# A nanobody against the cupin domain of phosphomannose isomerase

The starting design is a nanobody that sits across strands and loops of its target, the C-terminal cupin domain of a type II phosphomannose isomerase from Pseudomonadota. Every structure and outcome here is computed, with nothing measured in a laboratory.

Target sequence: MANTYKRGDKDNRPWGTWEVLDAGDNFCVKRICVTPGNILSLQSHNFRSEHWIIVKGEAVVTLGEEKIVKKADESVYIPVKTKHRIQNDTKENMEFIEIQTGDNLDENDIIRYEDVYGRTK

Starting design: QVQLQESGGGLVQAGGSLRLSCAVSGITVDDVAMYWYRQAPGKQRELVAIIAIAGGTEYADSAKGRFTISRDNTKNTVYLQMDNLKPEDTAVYYCNAFRGGVDYWGQGTQVTVSS

The predicted pose of the binder on its target:
Amino acid sequence: MANTYKRGDKDNRPWGTWEVLDAGDNFCVKRICVTPGNILSLQSHNFRSEHWIIVKGEAVVTLGEEKIVKKADESVYIPVKTKHRIQNDTKENMEFIEIQTGDNLDENDIIRYEDVYGRTK
Amino acid sequence: QVQLQESGGGLVQAGGSLRLSCAVSGITVDDVAMYWYRQAPGKQRELVAIIAIAGGTEYADSAKGRFTISRDNTKNTVYLQMDNLKPEDTAVYYCNAFRGGVDYWGQGTQVTVSS
């Protein structure tokens, strides 16, 4: 089955949680929580762009080769085919709204760089 | 005052291994995300690996499966284990911390991989 996101989809991950707040043919809106000290995978997408708005806490955003601090109420645009990652380098939860836009929001449109999310000592 | 100092670079034959070290002072290595970058002649500096505050790791495509980032909190040191080295890995390798919107860089250590 094609894995089209729908309102109410959610999951718990080692780094935090995500939930789909709404979705349509050309967009998907997620609320994402990242717990202290955790990072998400470095990714890019061929057919979608993303808009992130930080709603709680502070994030470090990797966009291409740059690192950028984003505080609550600040936003970042991620163009198609751009490497990106968000991380929480603080001791508090960080939350952001992700809006995906594009004509093709296939969940398989993800280029992941292998994420060995291990606890090395 | 944050200081980063890399060591462990050198000349190695293709297929060989090296371990780079980054001695850190002024911050604790588990209080900040720690990064390794590299810069080959005539190329832009590129990310190689990250170890997050909570311990998660991630690698550039060119490094995954061959390189391992780790840290030793008792020595306040970050490592990059590099295995199965290739000539295209030849570069100056830099340790980096990013805190409060500011990048802190070491001076770099040269890795040269001969064919």

Numbering runs sequentially along each chain, without an antibody scheme. The binder's CDR2 lies against target G37, I39, S41 and D89. Binder Y35, Y37, N96, F98 and D103 gather around target K67, with F98 also resting on target V60 and V69. Each design makes substitutions in the baseline, the best binder so far.

## CDR1 and CDR2

Can you tell me if A to I at position 33 compromises binding?

Prediction: Yes, modelled binding is severely compromised. In CDR1, A33 only grazes target Q87 and D89, whereas isoleucine presses against both. A branched hydrocarbon probably fits poorly beside these polar residues.

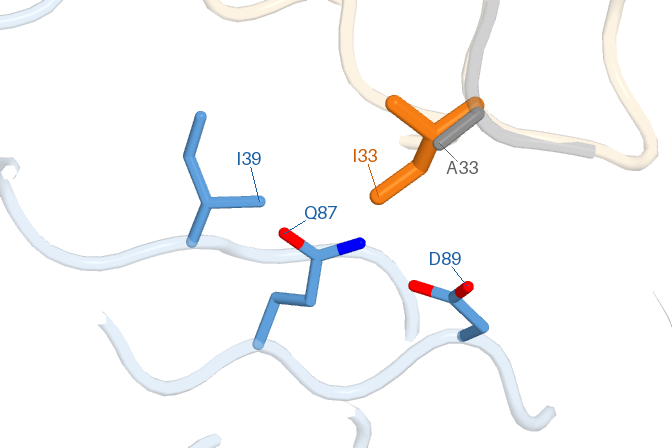
A to I at position 33, with the old side chain gray, the new one orange and target I39, Q87 and D89 blue. Each close-up shows one of several predicted models, with close polar atoms joined by dashes; the discussion ignores those that don't recur across predictions.

Does Y to A at position 59 weaken the interaction with the target?

Prediction: No, the computed interaction tightens, and A59 joins the baseline. The CDR2 tyrosine brushes target E114, while alanine lightly meets target Y113, E114 and D115. Removing the ring may let this stretch settle closer, though such faint contacts explain little.

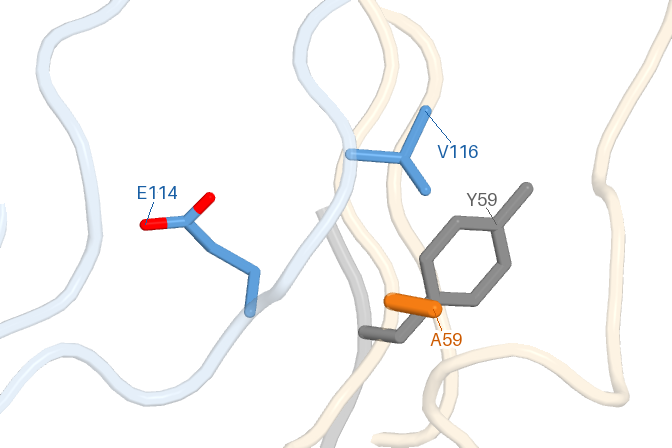
Y to A at position 59, with target E114 and V116.

Does the design with I to A at position 50 hold the target more tightly?

Prediction: Seemingly not; its predicted grip loosens greatly. I50 in CDR2 rests against target I39 and R85, but alanine keeps only a trace of contact with R85. The larger side chain probably supplies nonpolar packing that a methyl group cannot.

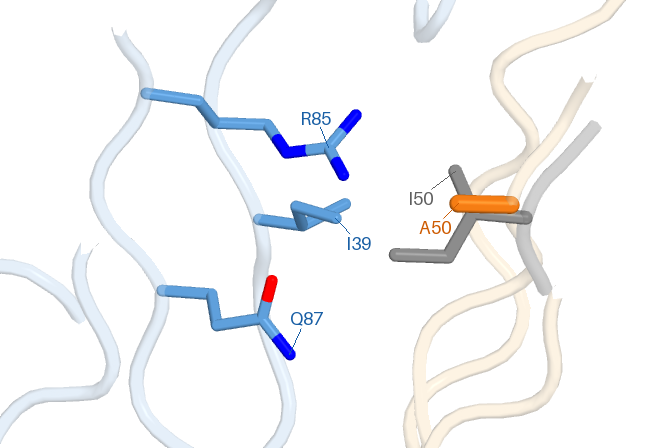
I to A at position 50, with target I39, R85 and Q87.

## CDR2 and the target's valine patch

Is binding compromised by E to I at position 58 together with F to Y at position 98?

Prediction: Yes, it is expected to suffer badly. In CDR2, E58 forms a salt bridge with target R85 and a hydrogen bond to the backbone of target L42. Isoleucine removes a like charge near target E114 but forfeits both bonds, and binder I50 loses its packing too. In CDR3, tyrosine gains a hydrogen bond to the backbone of target K67 but leaves target I68. Either substitution could be responsible.

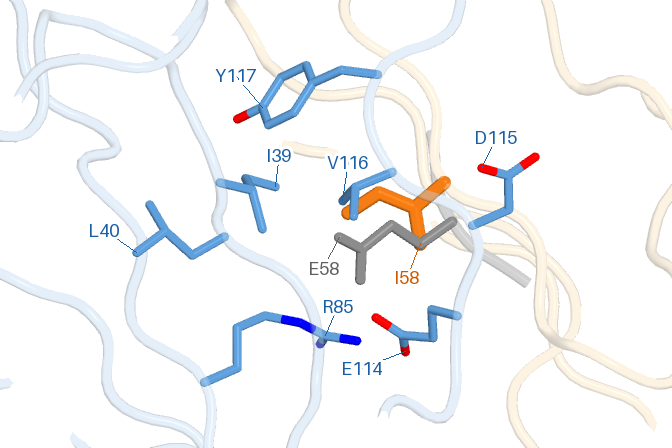
E to I at position 58, with target residues including I39, R85, E114 and V116.

Do G to S at position 56 and F to L at position 98 weaken the interaction?

Prediction: Yes, they weaken the modelled interaction. Serine in CDR2 reaches target V116 and Y117, where glycine has no lasting contact. Leucine keeps target V60 and K67 but loses I68 and V69. Reduced coverage of this patch may outweigh the new contacts, though neither substitution is tested alone.

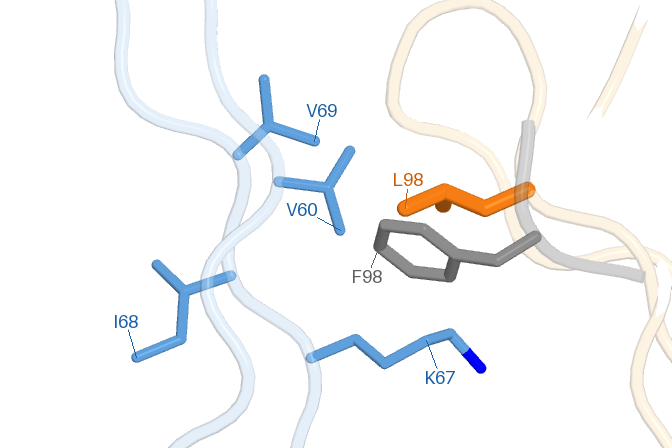
F to L at position 98, with target V60, K67, I68 and V69.

## Around target G37

Does A to S at position 54 give a tighter hold?

Prediction: Seemingly not; the computed grip loosens. Serine preserves this CDR2 position's packing and backbone hydrogen bond with target G37, and adds hydrogen bonds to G37 and N38. The contacts do not explain the decline; perhaps the new bonds fail to repay the cost of taking a hydroxyl out of water.

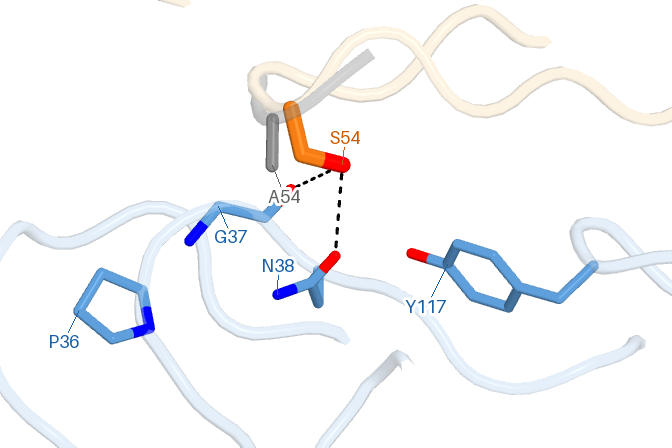
A to S at position 54, with target P36, G37, N38 and Y117.

Can you tell me if Y to P at position 35, with I to W at position 53, compromises binding?

Prediction: Yes, predicted binding falls sharply. Proline in CDR1 loses the tyrosine's contact with target K67 and hydrogen bond to target Q87. Tryptophan in CDR2 spreads onto target P36 and K91, trading a backbone hydrogen bond with G37 for a bond to the D89 backbone. Elsewhere, binder Y37 releases target K67, while binder K64 gains a salt bridge with target D115. Proline may distort its strand, but the two effects cannot be separated.

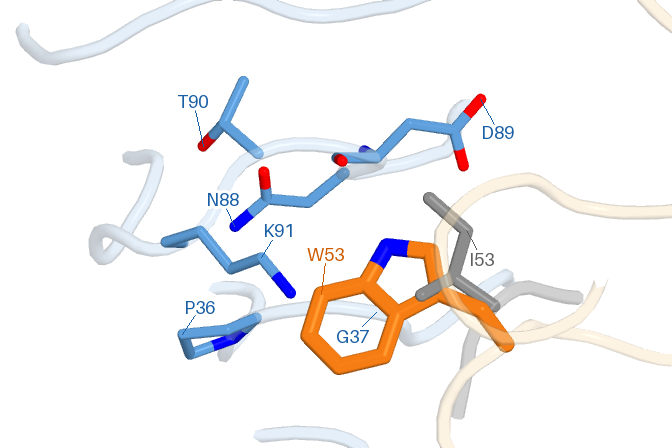
I to W at position 53, with target residues including P36, G37, D89 and K91.

## Across the three CDRs

Is the interaction weakened by T to R at position 57 and G to T at position 101?

Prediction: Yes, the computed interaction is far weaker. T57 in CDR2 skims target V116 and Y117, and G101 in CDR3 skims target V69. The new design cannot be placed reliably on the target, so its contacts offer no explanation.

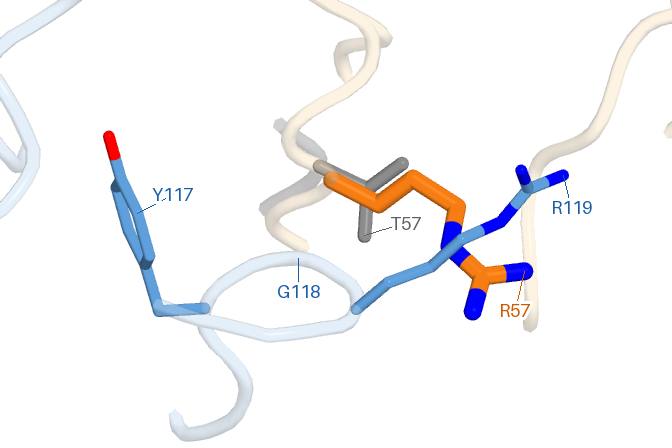
T to R at position 57, laid onto the baseline's pose, with target Y117, G118 and R119.

Does the design with Y to F at position 35 and F to L at position 98 hold on more tightly?

Prediction: Seemingly not; its modelled grip is much looser, and its placement is uncertain. Phenylalanine lacks the hydroxyl with which Y35 can bond to target Q87, and leucine removes the ring from the valine patch. The earlier L98 design suffers less, hinting that the hydroxyl matters, although that design also carries S56.

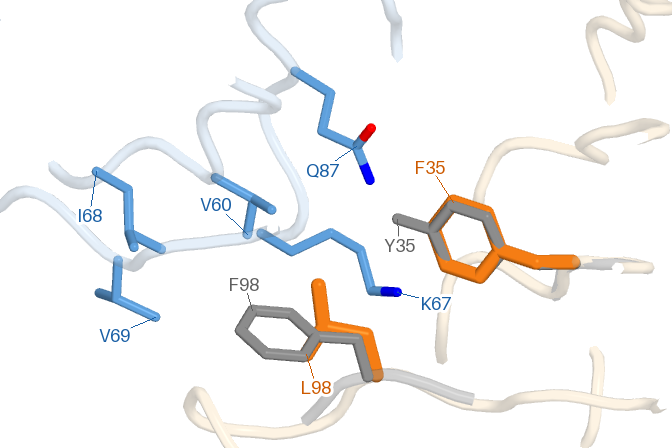
Y to F at position 35 and F to L at position 98, laid onto the baseline's pose, with target V60, K67, I68, V69 and Q87.

Do A to M at position 52 and F to M at position 98 compromise binding?

Prediction: Yes, expected binding drops steeply, and no trustworthy arrangement emerges. In the baseline, A52 of CDR2 sits against target I39 and F98 covers the valine patch. Methionine may be too long for the first site or too flexible for the second.

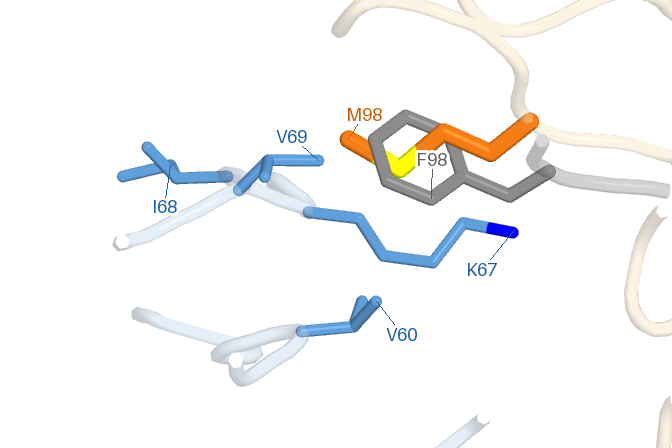
F to M at position 98, with target V60, K67, I68 and V69.

Does T to E at position 57 weaken the interaction?

Prediction: Yes, the predicted interaction weakens. Light contact with target V116 and Y117 gives way to light contact with target R119, and binder E58 gains a hydrogen bond to target S41. The new charge finds no salt bridge, but the cause of the loss is unclear.

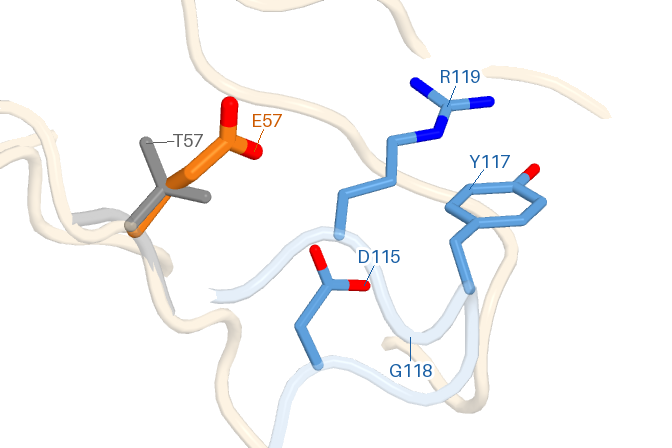
T to E at position 57, with target D115, Y117, G118 and R119.

Does G to V at position 55 tighten the binder's hold?

Prediction: Seemingly not; the computed hold slackens greatly. This CDR2 glycine has no persistent target contact, while valine gains a backbone hydrogen bond to target Y117. That does not account for the result; the loop may need a backbone shape that glycine adopts easily and valine resists.

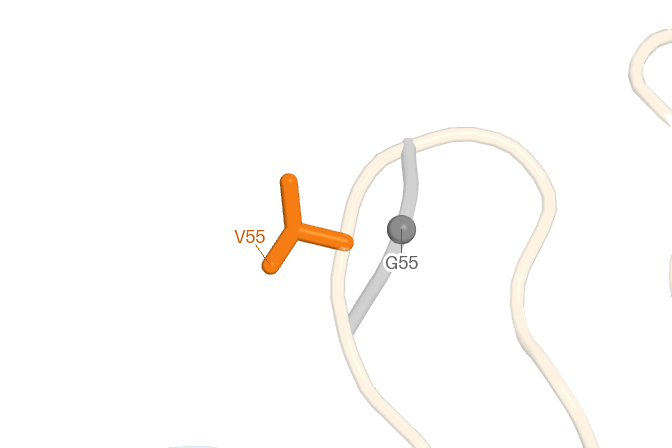
G to V at position 55, with no target residue near enough to draw.

Can you tell me if A to L at position 52 and G to L at position 100 compromise binding?

Prediction: Yes, modelled binding is heavily compromised, leaving no dependable pose. In the baseline, A52 lies against target I39, and G100 in CDR3 just reaches target V69. Crowding at position 52 would fit both this design and the methionine one, but neither isolates it.

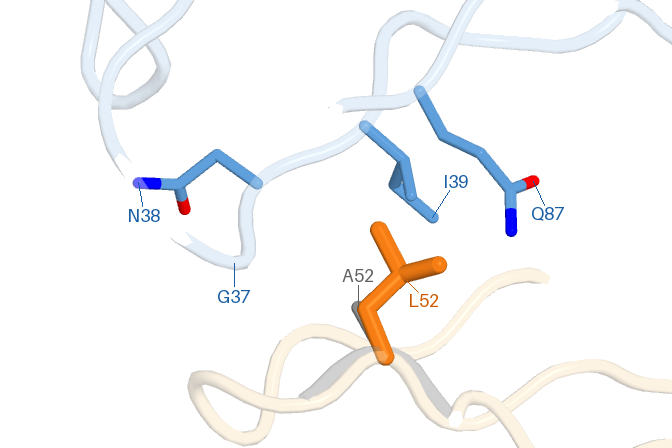
A to L at position 52, laid onto the baseline's pose, with target G37, N38, I39 and Q87.

## Around target K67 and Q87

Do G to R at position 100 and D to E at position 103 weaken the interaction?

Prediction: No, the predicted interaction tightens, and both CDR3 substitutions enter the baseline. Arginine, like glycine, only brushes target V69, and glutamate retains aspartate's salt bridge with target K67. The longer acid may reach the lysine more comfortably, but the contacts are unchanged and neither substitution can take sole credit.

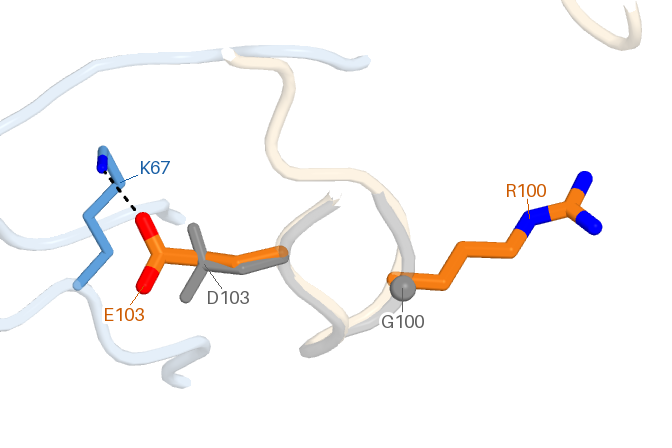
G to R at position 100 and D to E at position 103, with target K67.

Does the design with F to Q at position 98 grip the target more tightly?

Prediction: Seemingly not; its computed grip is far looser. Phenylalanine lies across target V60, K67, I68 and V69, whereas glutamine loses I68 and scarcely meets the rest. A polar amide appears to be a poor cover for this largely nonpolar patch, even though binder E58 gains packing and a hydrogen bond with target L42.

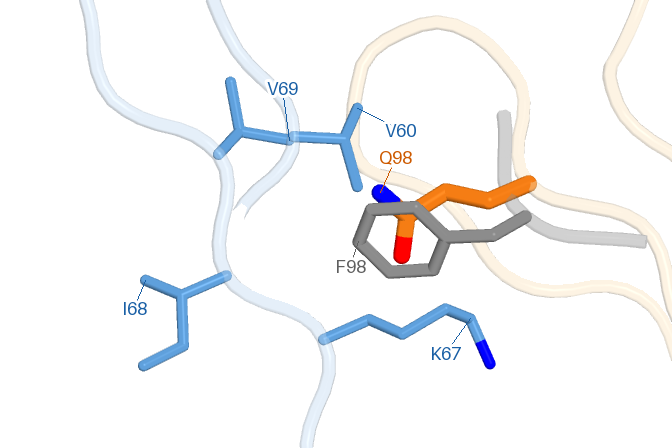
F to Q at position 98, with target V60, K67, I68 and V69.

Is binding compromised by A to Q at position 33 together with A to S at position 54?

Prediction: Yes, predicted binding is much poorer, with no reliable placement. In the baseline, A33 grazes target Q87 and D89, and A54 bonds to the backbone of target G37. S54 alone costs less on the previous baseline, suggesting that bulk at position 33 again does harm.

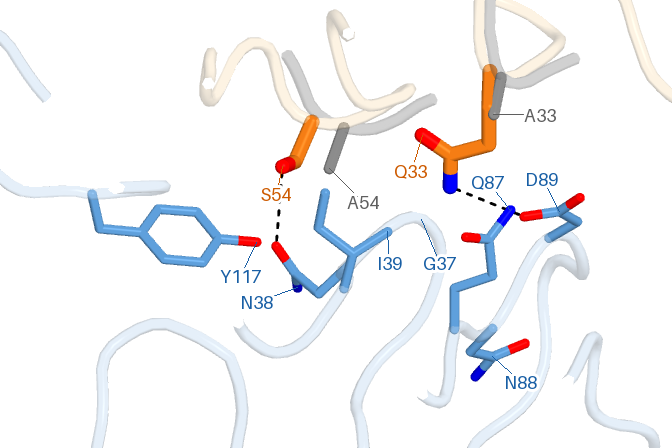
A to Q at position 33 and A to S at position 54, with target residues including G37, N38, Q87 and D89.

## The whole interface

The best design carries Y to A at position 59, G to R at position 100 and D to E at position 103. It is predicted to bind better than the start, with a confidently modelled interface in which binder D61 also makes a backbone hydrogen bond with target Y113.

Final design: QVQLQESGGGLVQAGGSLRLSCAVSGITVDDVAMYWYRQAPGKQRELVAIIAIAGGTEAADSAKGRFTISRDNTKNTVYLQMDNLKPEDTAVYYCNAFRRGVEYWGQGTQVTVSS

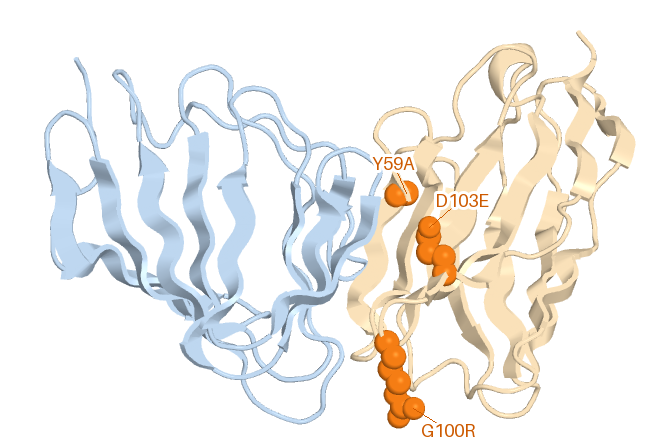
The final complex, with the target pale blue, the binder pale orange and side chains that differ from the start as orange spheres.

The predictions favor phenylalanine at binder position 98 over the target's valine patch, and isoleucine at 50 against target I39 and R85. They favor surrounding target K67 with binder Y35, hydrogen bonds from Y37 and N96, and an acid at 103, while binder E58 pairs with target R85, although none of these is tested singly. The backbone at binder positions 53 and 54 holds target G37.

They also favor small binder residues: alanine at 33, 54, 59 and probably 52, and glycine at 55. They argue against enlarging those positions, trimming I50, placing glutamate at 57 or making position 98 polar. Extra contacts alone are a poor guide here, since several designs gain hydrogen bonds and still lose predicted affinity.